Target: DUF397 domain-containing protein from Nocardiopsaceae (possibly a single domain of it)

Target sequence: MAAGGPLPHRDRPWTKSSFSTTGEGCVQVRATGNGHVIVGDTKNPNGPVLTVTNTDWTTFLDQVATGTSDYSGRLIPVFQPDGGFILRDTATQATLVFTRAEWDAFHAGVVHGELRPLAAL

Starting binder, a 77-residue minibinder: QITLAELQKAMKQTFKAMDAEDLEDNAEAIEKQIDQSVDSFGKQNPGKYSRKELQRLRKNLKRALAKIRKAKKAASQ

Co-folded model of the target and the binder:
């Protein structure tokens, strides 16, 4: 079996940063069968989602891990005065809204190599 | 600033990116994304599109989603 092929649907669970606490919402991500990820919000399980390519997601995560203040590409965060952020899909104009605690947990996970698509390994 | 045609293309590409199981599991969330995206698009283009035009865009995108879901479900059997 080729190790780099997409996983069957039953093996594509939602994942979230291990730094998220039980009582908080968080960024969650799930692989698709077609080289995309679905990005959601655990506090709004029936709310909108973003769908982007693995490359767009990896590009965003690389920027997060680098600590840039000058984000670019498909996904752009808009940081708020209270420390939270709005994640915007620049092609569809869809957004997800997160708190400072959710950002901190997400950032910590990304810095530790979490939330990346398996095909990127 | 994206055009109406560019928004429609991007959203349809998003629907086509998912297999039948992904579409079914996330159908409600994607419909809410359609509503949010059309609303955001209208707000970013004040005075450019009538309420009727934005409602037609929303309806067309939901119809496209339903059509793509049906086609992918048939292909997966």
């Amino acid at each position: 079996m080729a190790a780099g092929g997409p996983l069957p649907h039953r093996d594509r669970p939602w994942t979230k940063s291990s730094f998220s606490t039980t009582g908080e919402g968080c960024v969650q991500v799930r692989a698709t069968g077609n080289g995309h990820v679905i990005v959601g919000d655990t506090k709004n399980p029936n709310g909108p989602v973003l769908t982007v390519t693995n490359t767009d997601w990896t590009t965003f995560l690389d920027q997060v891990a680098t600590g840039t203040s000058d984000y670019s590409g498909r996904l752009i965060p808009v940081f708020q005065p209270d420390g939270g952020f709005i994640l915007r899909d620049t092609a569809t104009q869809a957004t997800l809204v997160f708190t400072r605690a959710e950002w901190d947990a997400f950032h910590a996970g990304v810095v530790h190599g979490e939330l990346r698509p398996l095909a990127a390994l | 600033q994206i055009t109406l045609a560019e928004l429609q293309k991007a959203m349809k590409q998003t629907f086509k990116a998912m297999d039948a199981e992904d579409l079914e599991d996330n159908a409600e969330a994607i419909e809410k994304q359609i509503d949010q995206s059309v609303d955001s698009f209208g707000k970013q283009n004040p005075g450019k599109y009538s309420r009727k035009e934005l409602q037609r865009l929303r309806k067309n995108l939901k119809r496209a989603l339903a059509k793509i879901r049906k086609a992918k479900k048939a292909a997966s059997q």

All structures and effects on binding described here are computed predictions, not measurements.

## Round 1

The predicted effect of Gln33→Met on binding, judged against the starting design as parent, is a large reduction. In the parent, this helix 2 glutamine rests against target Ala94, while the variant cannot be placed reliably on the target. Methionine is similar in size but lacks the amide, which suggests that polarity matters here.

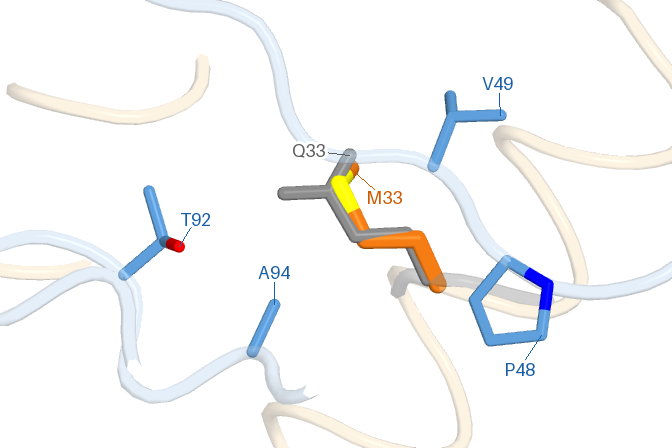
Gln33→Met laid onto the parent's pose near target Pro48, Val49 and Ala94, with the old side chain gray, the new one orange and target residues blue. Throughout, dashed lines are the polar contacts of just the one model drawn; the text counts only contacts that most of the models share.

## Round 2

Introduced into this binder, Asp22→Ser is a major setback for predicted binding. Asp22, in helix 2, forms a salt bridge with target Arg12, touches Thr32 and hydrogen-bonds to the Gly33 backbone. Serine is shorter and uncharged, so it cannot supply the salt bridge, which may be why no dependable complex emerges.

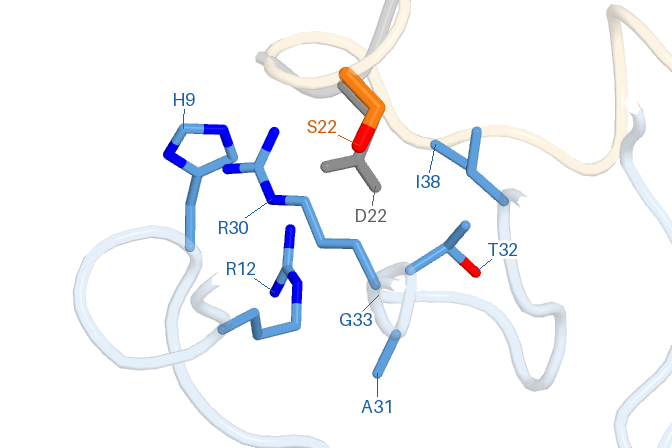
Asp22→Ser laid onto the parent's pose, with target Arg12, Arg30, Thr32 and Gly33.

## Round 3

Against the target, Asp22→Gln is expected to make for a much worse binder. Glutamine has more reach than serine and can still form hydrogen bonds, yet the binder's position is again unresolved. Both replacements remove the negative charge facing target Arg12, so polarity alone seems insufficient.

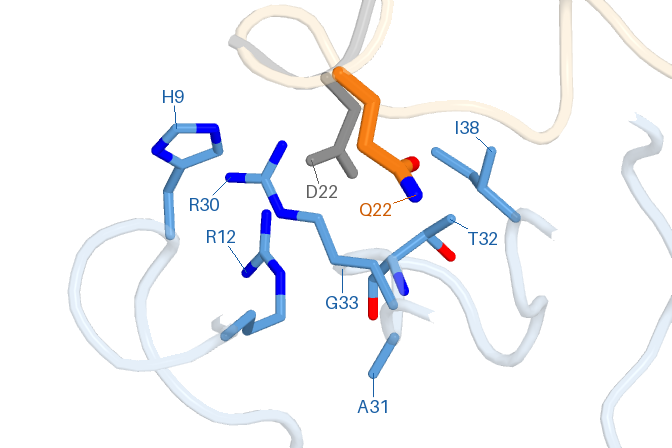
Asp22→Gln overlaid on the parent's pose, with target Arg12, Arg30, Thr32 and Gly33.

## Round 4

The computed effect of Ala17→Glu/Asn26→Ser/Ile30→Val/Gln36→Leu on binding is a reduction. Glu17, in helix 1, keeps alanine's contacts with target Asn34 and His36. Binder positions 26 and 30, in helix 2, only graze the target and now do so even less. Further along that helix, Leu36 touches target Pro48 and Thr95 but gives up glutamine's contact with Ala94 and its hydrogen bonds to Thr95.

Elsewhere, binder Asp22 gains target His9, but Met18 leaves target Ile38 and Asp19 loses its salt bridge to target Arg12. The lost polar bonds are a plausible cause, though no single mutation can be blamed.

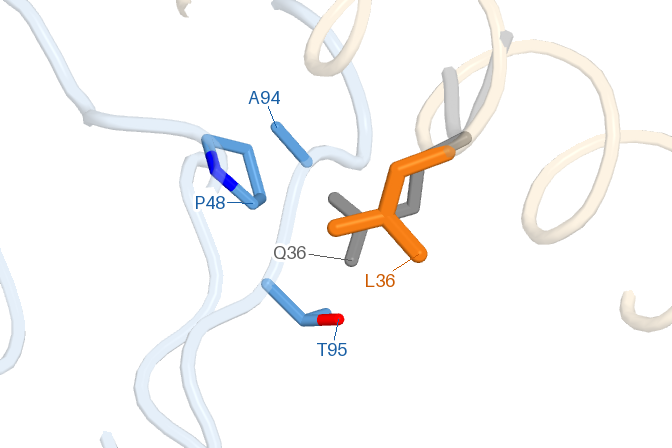
Gln36→Leu beside target Pro48, Ala94 and Thr95.

## Round 5

Asp19→Asn is a setback for modelled binding. From the loop between helices 1 and 2, Asp19 makes a salt bridge with target Arg12. Asparagine has nearly the same shape but no charge, and it only brushes target Arg12 and Asn34. Binder Ala29 also loses contact with target Pro48. So conservative a swap points to the charge as the useful feature.

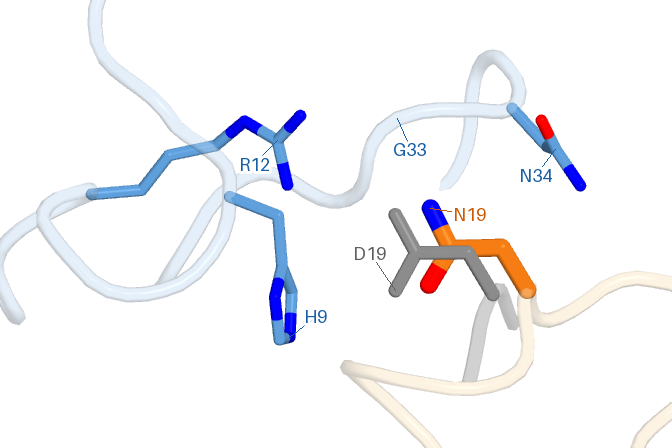
Asp19→Asn near target Arg12 and Asn34.

## Round 6

Gln33→Gly/Gln36→Glu makes for a far worse binder in the prediction, with no reliable docking. In the parent, both helix 2 glutamines touch target Ala94, and Gln36 hydrogen-bonds to target Thr95. Glycine removes a side chain and tends to destabilize helices, while glutamate cannot donate hydrogen bonds as an amide does. Either could be responsible.

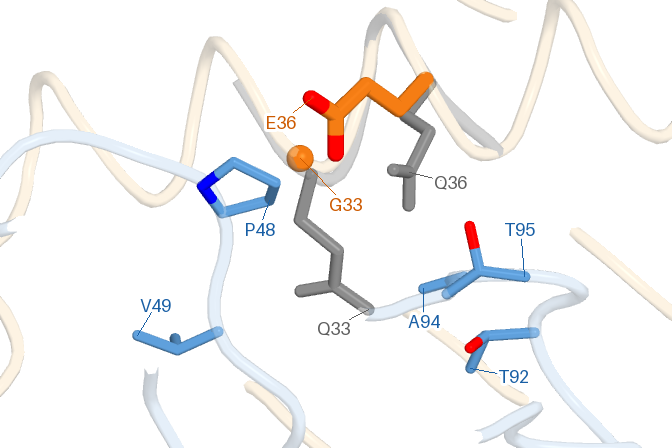
Gln33→Gly/Gln36→Glu laid onto the parent's pose, with target Pro48, Val49, Ala94 and Thr95.

## Round 7

Judged against the parent, Leu7→Phe/Ala17→Leu/Gln36→Leu/Gln44→Ser sharply reduces predicted binding. The helix 1 mutations add bulk where the parent meets target Thr92 and His36. Those in helix 2 remove the amides that hydrogen-bond to target Thr95 and Gln93. The variant's placement is too uncertain to show which change matters.

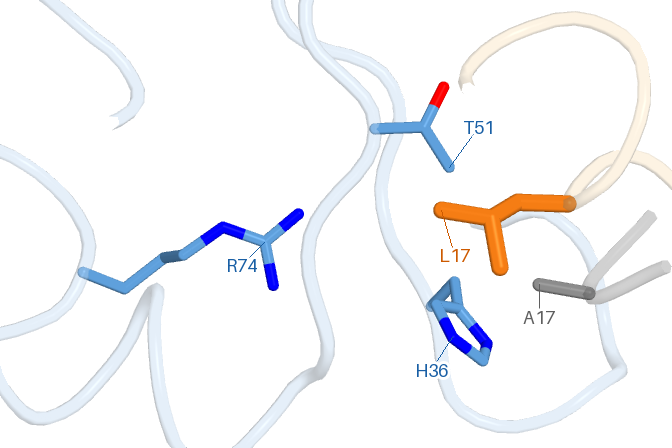
Ala17→Leu with target His36, Thr51 and Arg74.

## Round 8

Introduced into this binder, Leu7→Tyr is a predicted setback. Tyrosine, like leucine, lies against target Thr92 from helix 1, but other contacts shift. Binder Ile2 moves from target Gln93 to Ala91, and binder Asp22 loses target Thr32 and the Gly33 backbone. The rigid ring may change how the helix sits without reaching any new partner.

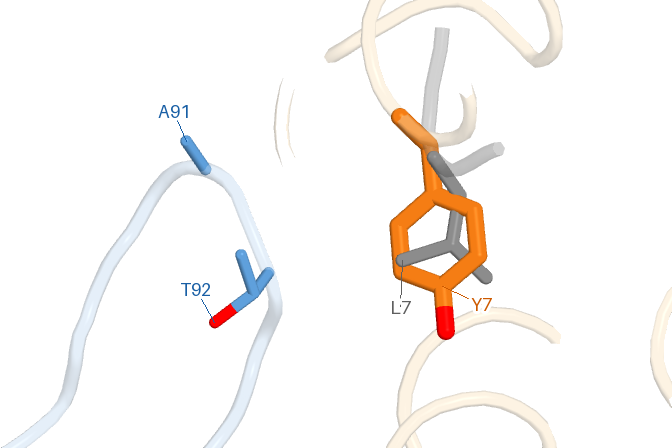
Leu7→Tyr beside target Ala91 and Thr92.

## Round 9

Against the target, Ala10→Arg/Asp19→Gln is computed to make for a much worse binder, one with no well-defined bound position. Ala10, in helix 1, sits against target Ala91, where a long, charged arginine may not fit. Gln19 removes the charge that pairs with target Arg12, a loss already unfavorable in round 5. The two effects cannot be separated.

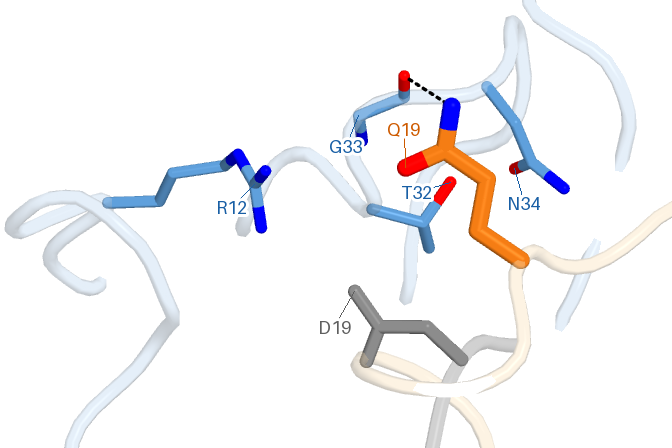
Asp19→Gln with target Arg12, Thr32, Gly33 and Asn34.

## Round 10

The modelled effect of Ala10→Ile/Ala17→Ile/Asp19→Ser/Ala29→Ile on binding is a large reduction. The parent's alanines lie against target Ala91 (position 10), His36 (position 17), and Pro48 and Val49 (position 29, in helix 2). Branched isoleucines could crowd these spots, and Ser19 cannot form the salt bridge to target Arg12. With no trustworthy complex, these remain possibilities.

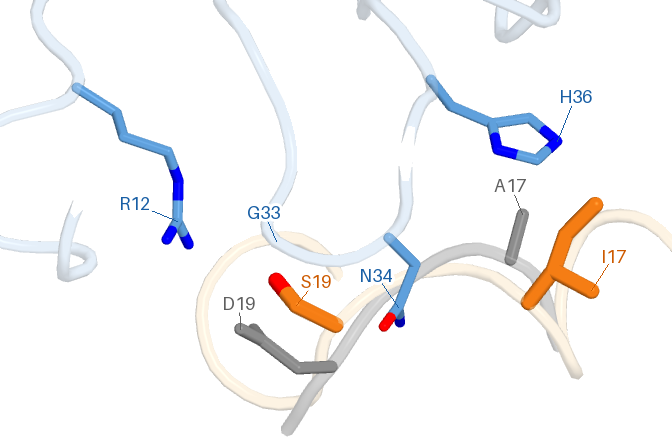
Ala17→Ile/Asp19→Ser laid onto the parent's pose, with target Arg12, Asn34 and His36.

## Round 11

Ala17→Gln is a setback for predicted binding. Glutamine still touches target His36, but the backbone hydrogen bond to target Asn34 disappears. Binder Asp19 trades its salt bridge with target Arg12 for a hydrogen bond to His9, binder Asp25 loses its own bond to that histidine, and binder Asn26 gains target Ile38. The longer side chain may disturb the adjoining loop, as the same salt bridge is also lost in the Glu17 variant of round 4.

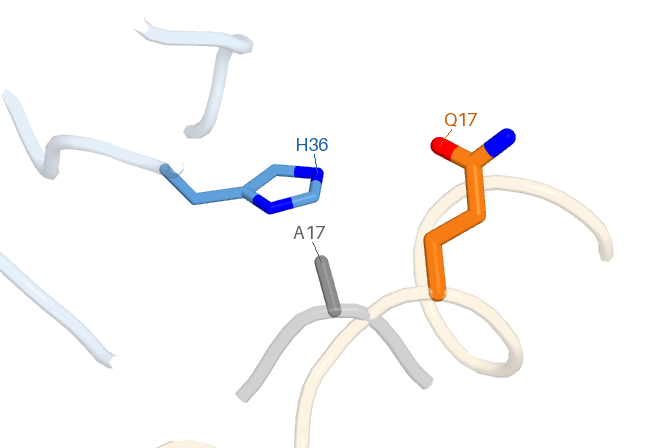
Ala17→Gln next to target His36.

## Round 12

Leu7→Met is expected to make for a better binder, and the variant becomes the parent. Methionine keeps the contact with target Thr92, while binder Phe41 gains target Gln93 and binder Ile2 shifts from Gln93 to Ala91. Binder Asp22 loses its bond to the target Gly33 backbone, and binder Lys32 lies less closely against target Asn46. These mixed changes do not clearly explain the gain, but a flexible, unbranched chain may fit here better than leucine or tyrosine.

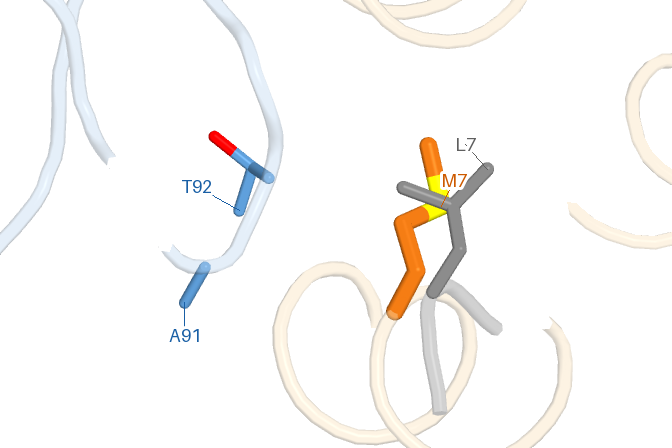
Leu7→Met beside target Ala91 and Thr92.

## Round 13

Judged against the new parent, the predicted effect of Asp19→Tyr on binding is a large reduction, and the binder's placement becomes unreliable. A bulky, neutral ring replaces the carboxylate paired with target Arg12. The drop is steeper than with asparagine in round 5, so size may compound the loss of charge.

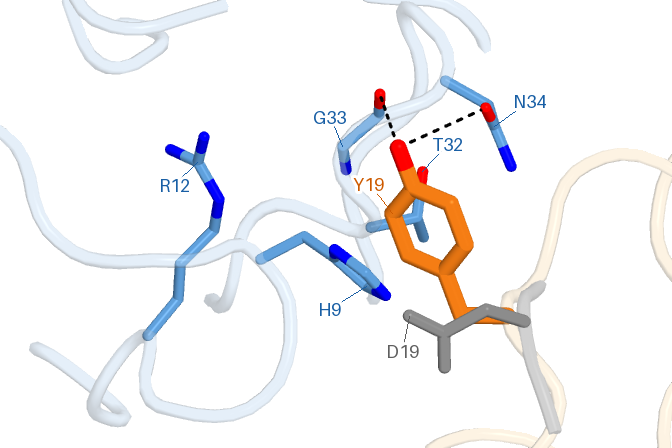
Asp19→Tyr with target His9, Arg12 and Asn34.

## Round 14

Introduced into this binder, Met18→Leu is an improvement for computed binding and is carried forward. From the loop after helix 1, methionine touches target Ile38, whereas leucine also reaches Thr32 and Thr51. Binder Ile2 regains target Gln93 as well. The compact, branched side chain appears to fill the space among the isoleucine and the threonines more fully.

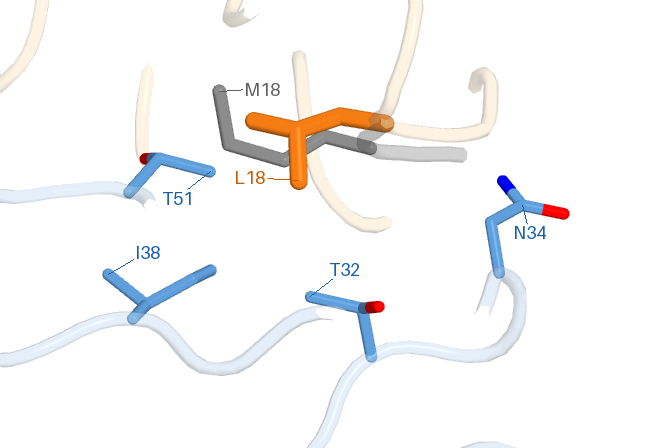
Met18→Leu among target Thr32, Ile38 and Thr51.

## Round 15

Against the target, Ile2→Pro/Lys32→Asn makes for a better binder in the prediction, and both mutations are kept. In the N-terminal loop, isoleucine leans on target Ala91 and Gln93, while proline only skims them and Thr90. In helix 2, Asn32 preserves lysine's hydrogen bond to the target Asn46 backbone and its contact with Pro48. The contacts do not account for the improvement, and neither mutation is tested alone.

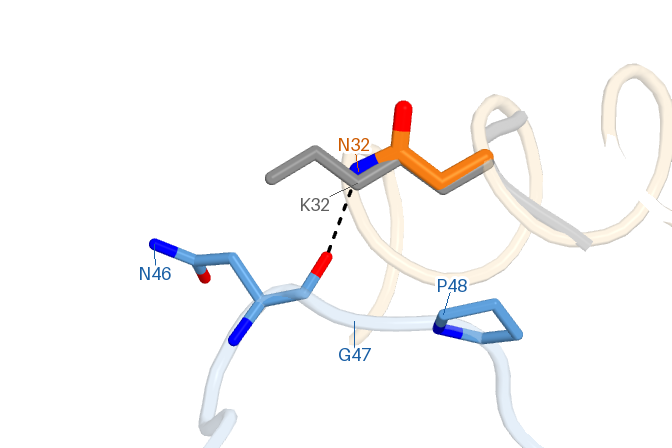
Lys32→Asn beside target Asn46, Gly47 and Pro48.

## Round 16

The predicted effect of Met11→Leu/Ala29→Ser/Ser40→Asn/Gln44→Leu on binding is an improvement, and all four mutations pass into the parent. Leu11, in helix 1, keeps the contact with target Thr92. In helix 2, Ser29 still touches target Val49 and adds hydrogen bonds to the backbone of Pro45, Asn46 and Gly47. Asn40 retains serine's contact and backbone bond with target Gln93, and Leu44 settles against that residue, which Gln44 only grazes in the parent.

Binder Ser37 loses a bond to the target Ala94 backbone, and Phe41 draws away from target Gln93. A small hydroxyl suits the exposed backbone of a loop, making Ser29 a plausible contributor, but its share is not isolated.

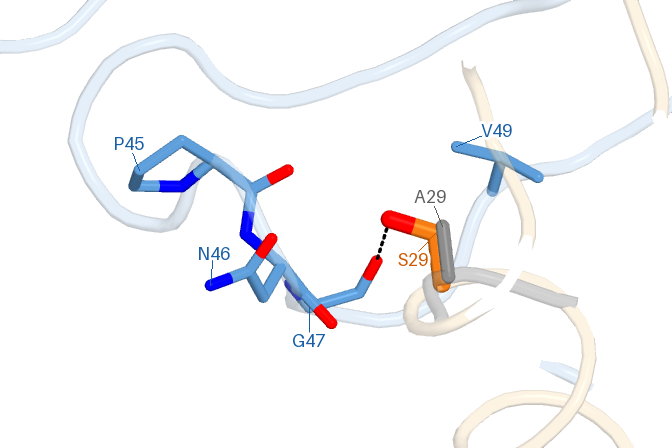
Ala29→Ser with target Pro45, Asn46, Gly47 and Val49.

## Round 17

Asp19→Asn/Asp22→Gly/Asn32→Tyr/Phe41→His is a major setback for modelled binding. In the parent, both aspartates pair with target Arg12, and Asp22 also engages His9, Arg30 and Ile38. Their replacements make no lasting contact, nor does His41, which replaces a marginal helix 2 phenylalanine. The binder adopts a different pose, with Tyr32 touching target Ser69 and hydrogen-bonding to Asp70, in place of the contacts with Asn46 and Pro48. Earlier rounds suggest that losing the acidic pair could be enough to dislodge it.

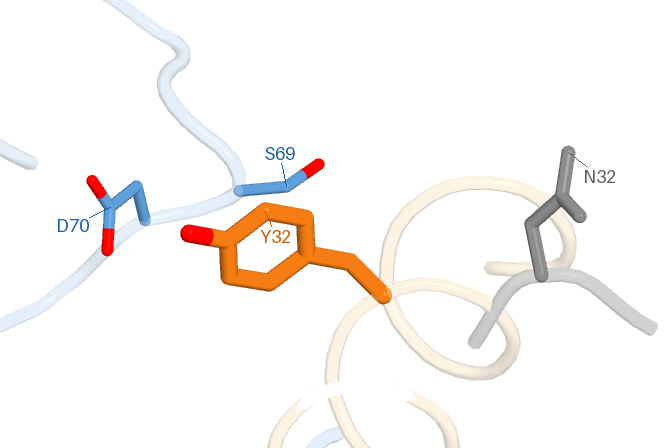
Asn32→Tyr near target Ser69 and Asp70, with the parent laid onto the variant's pose.

## Round 18

Glu21→His is predicted to make for a much worse binder. Glu21, early in helix 2, lies against target His9, and the variant yields no credible bound arrangement. That modest contact hardly explains so large a drop, although the glutamate may add useful negative charge near the target's arginines.

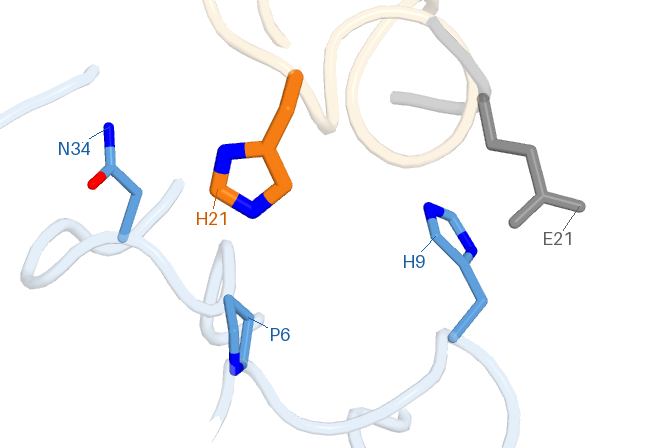
Glu21→His laid onto the parent's pose, with target Pro6, His9 and Asn34.

## Round 19

Judged against the parent, Glu21→Ile greatly reduces computed binding and again leaves the docking uncertain. Isoleucine offers target His9 a nonpolar surface, but it seems no better a substitute than histidine. Both remove the carboxylate, which could matter for attraction to the target or for stabilizing the start of helix 2.

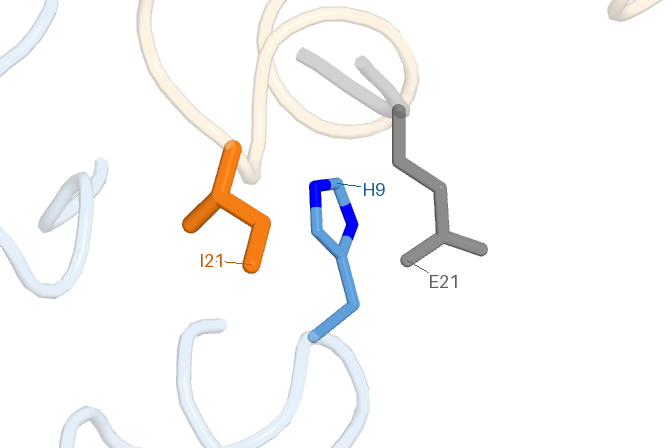
Glu21→Ile overlaid on the parent's pose beside target His9.

## Best design

The best design is the round 16 variant, which carries Ile2→Pro/Leu7→Met/Met11→Leu/Met18→Leu/Ala29→Ser/Lys32→Asn/Ser40→Asn/Gln44→Leu. It is predicted to bind far better than the starting design, with a confidently modelled interface.

Final sequence: QPTLAEMQKALKQTFKALDAEDLEDNAESIENQIDQSVDNFGKLNPGKYSRKELQRLRKNLKRALAKIRKAKKAASQ

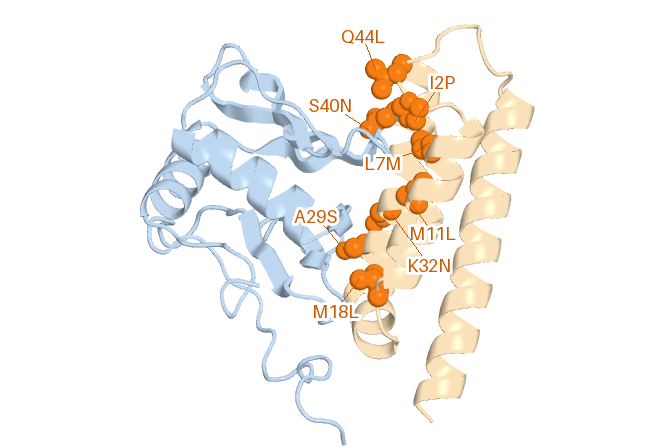
The whole final complex, with the target pale blue, the binder pale orange and side chains that differ from the start shown as orange spheres.

## What the target wants

The predictions favor an acidic cluster facing target His9, Arg12 and Arg30. Binder Asp19 and Asp22 pair with Arg12, Asp22 and Asp25 pair with Arg30, and Glu21 lies against His9. Every replacement tried at 19, 21 or 22 removes the charge and lowers predicted binding, while Asp25 is untested.

For nonpolar contacts, they favor moderate size: leucine at binder position 18 against target Thr32 and Ile38, and methionine at 7 against target Thr92, alongside Leu11. Alanine remains the choice at 10 and 17, facing target Ala91 and His36, though only 17 is tested alone.

Along helix 2, they favor neutral polar side chains that can bond to the target's backbone. Binder Ser29 and Asn32 meet the target's Pro45–Gly47 loop, Gln33 bonds to Val49, Gln36 to Thr95, Ser37 to Thr92 and Asn40 to Gln93, which Leu44 also touches. Of these, only Gln33 has support from a single mutation.

The changes to avoid, according to the predictions, are neutralizing the acidic cluster, putting an aromatic ring at binder position 7, enlarging Ala17, and removing the amide of Gln33 or, less certainly, Gln36.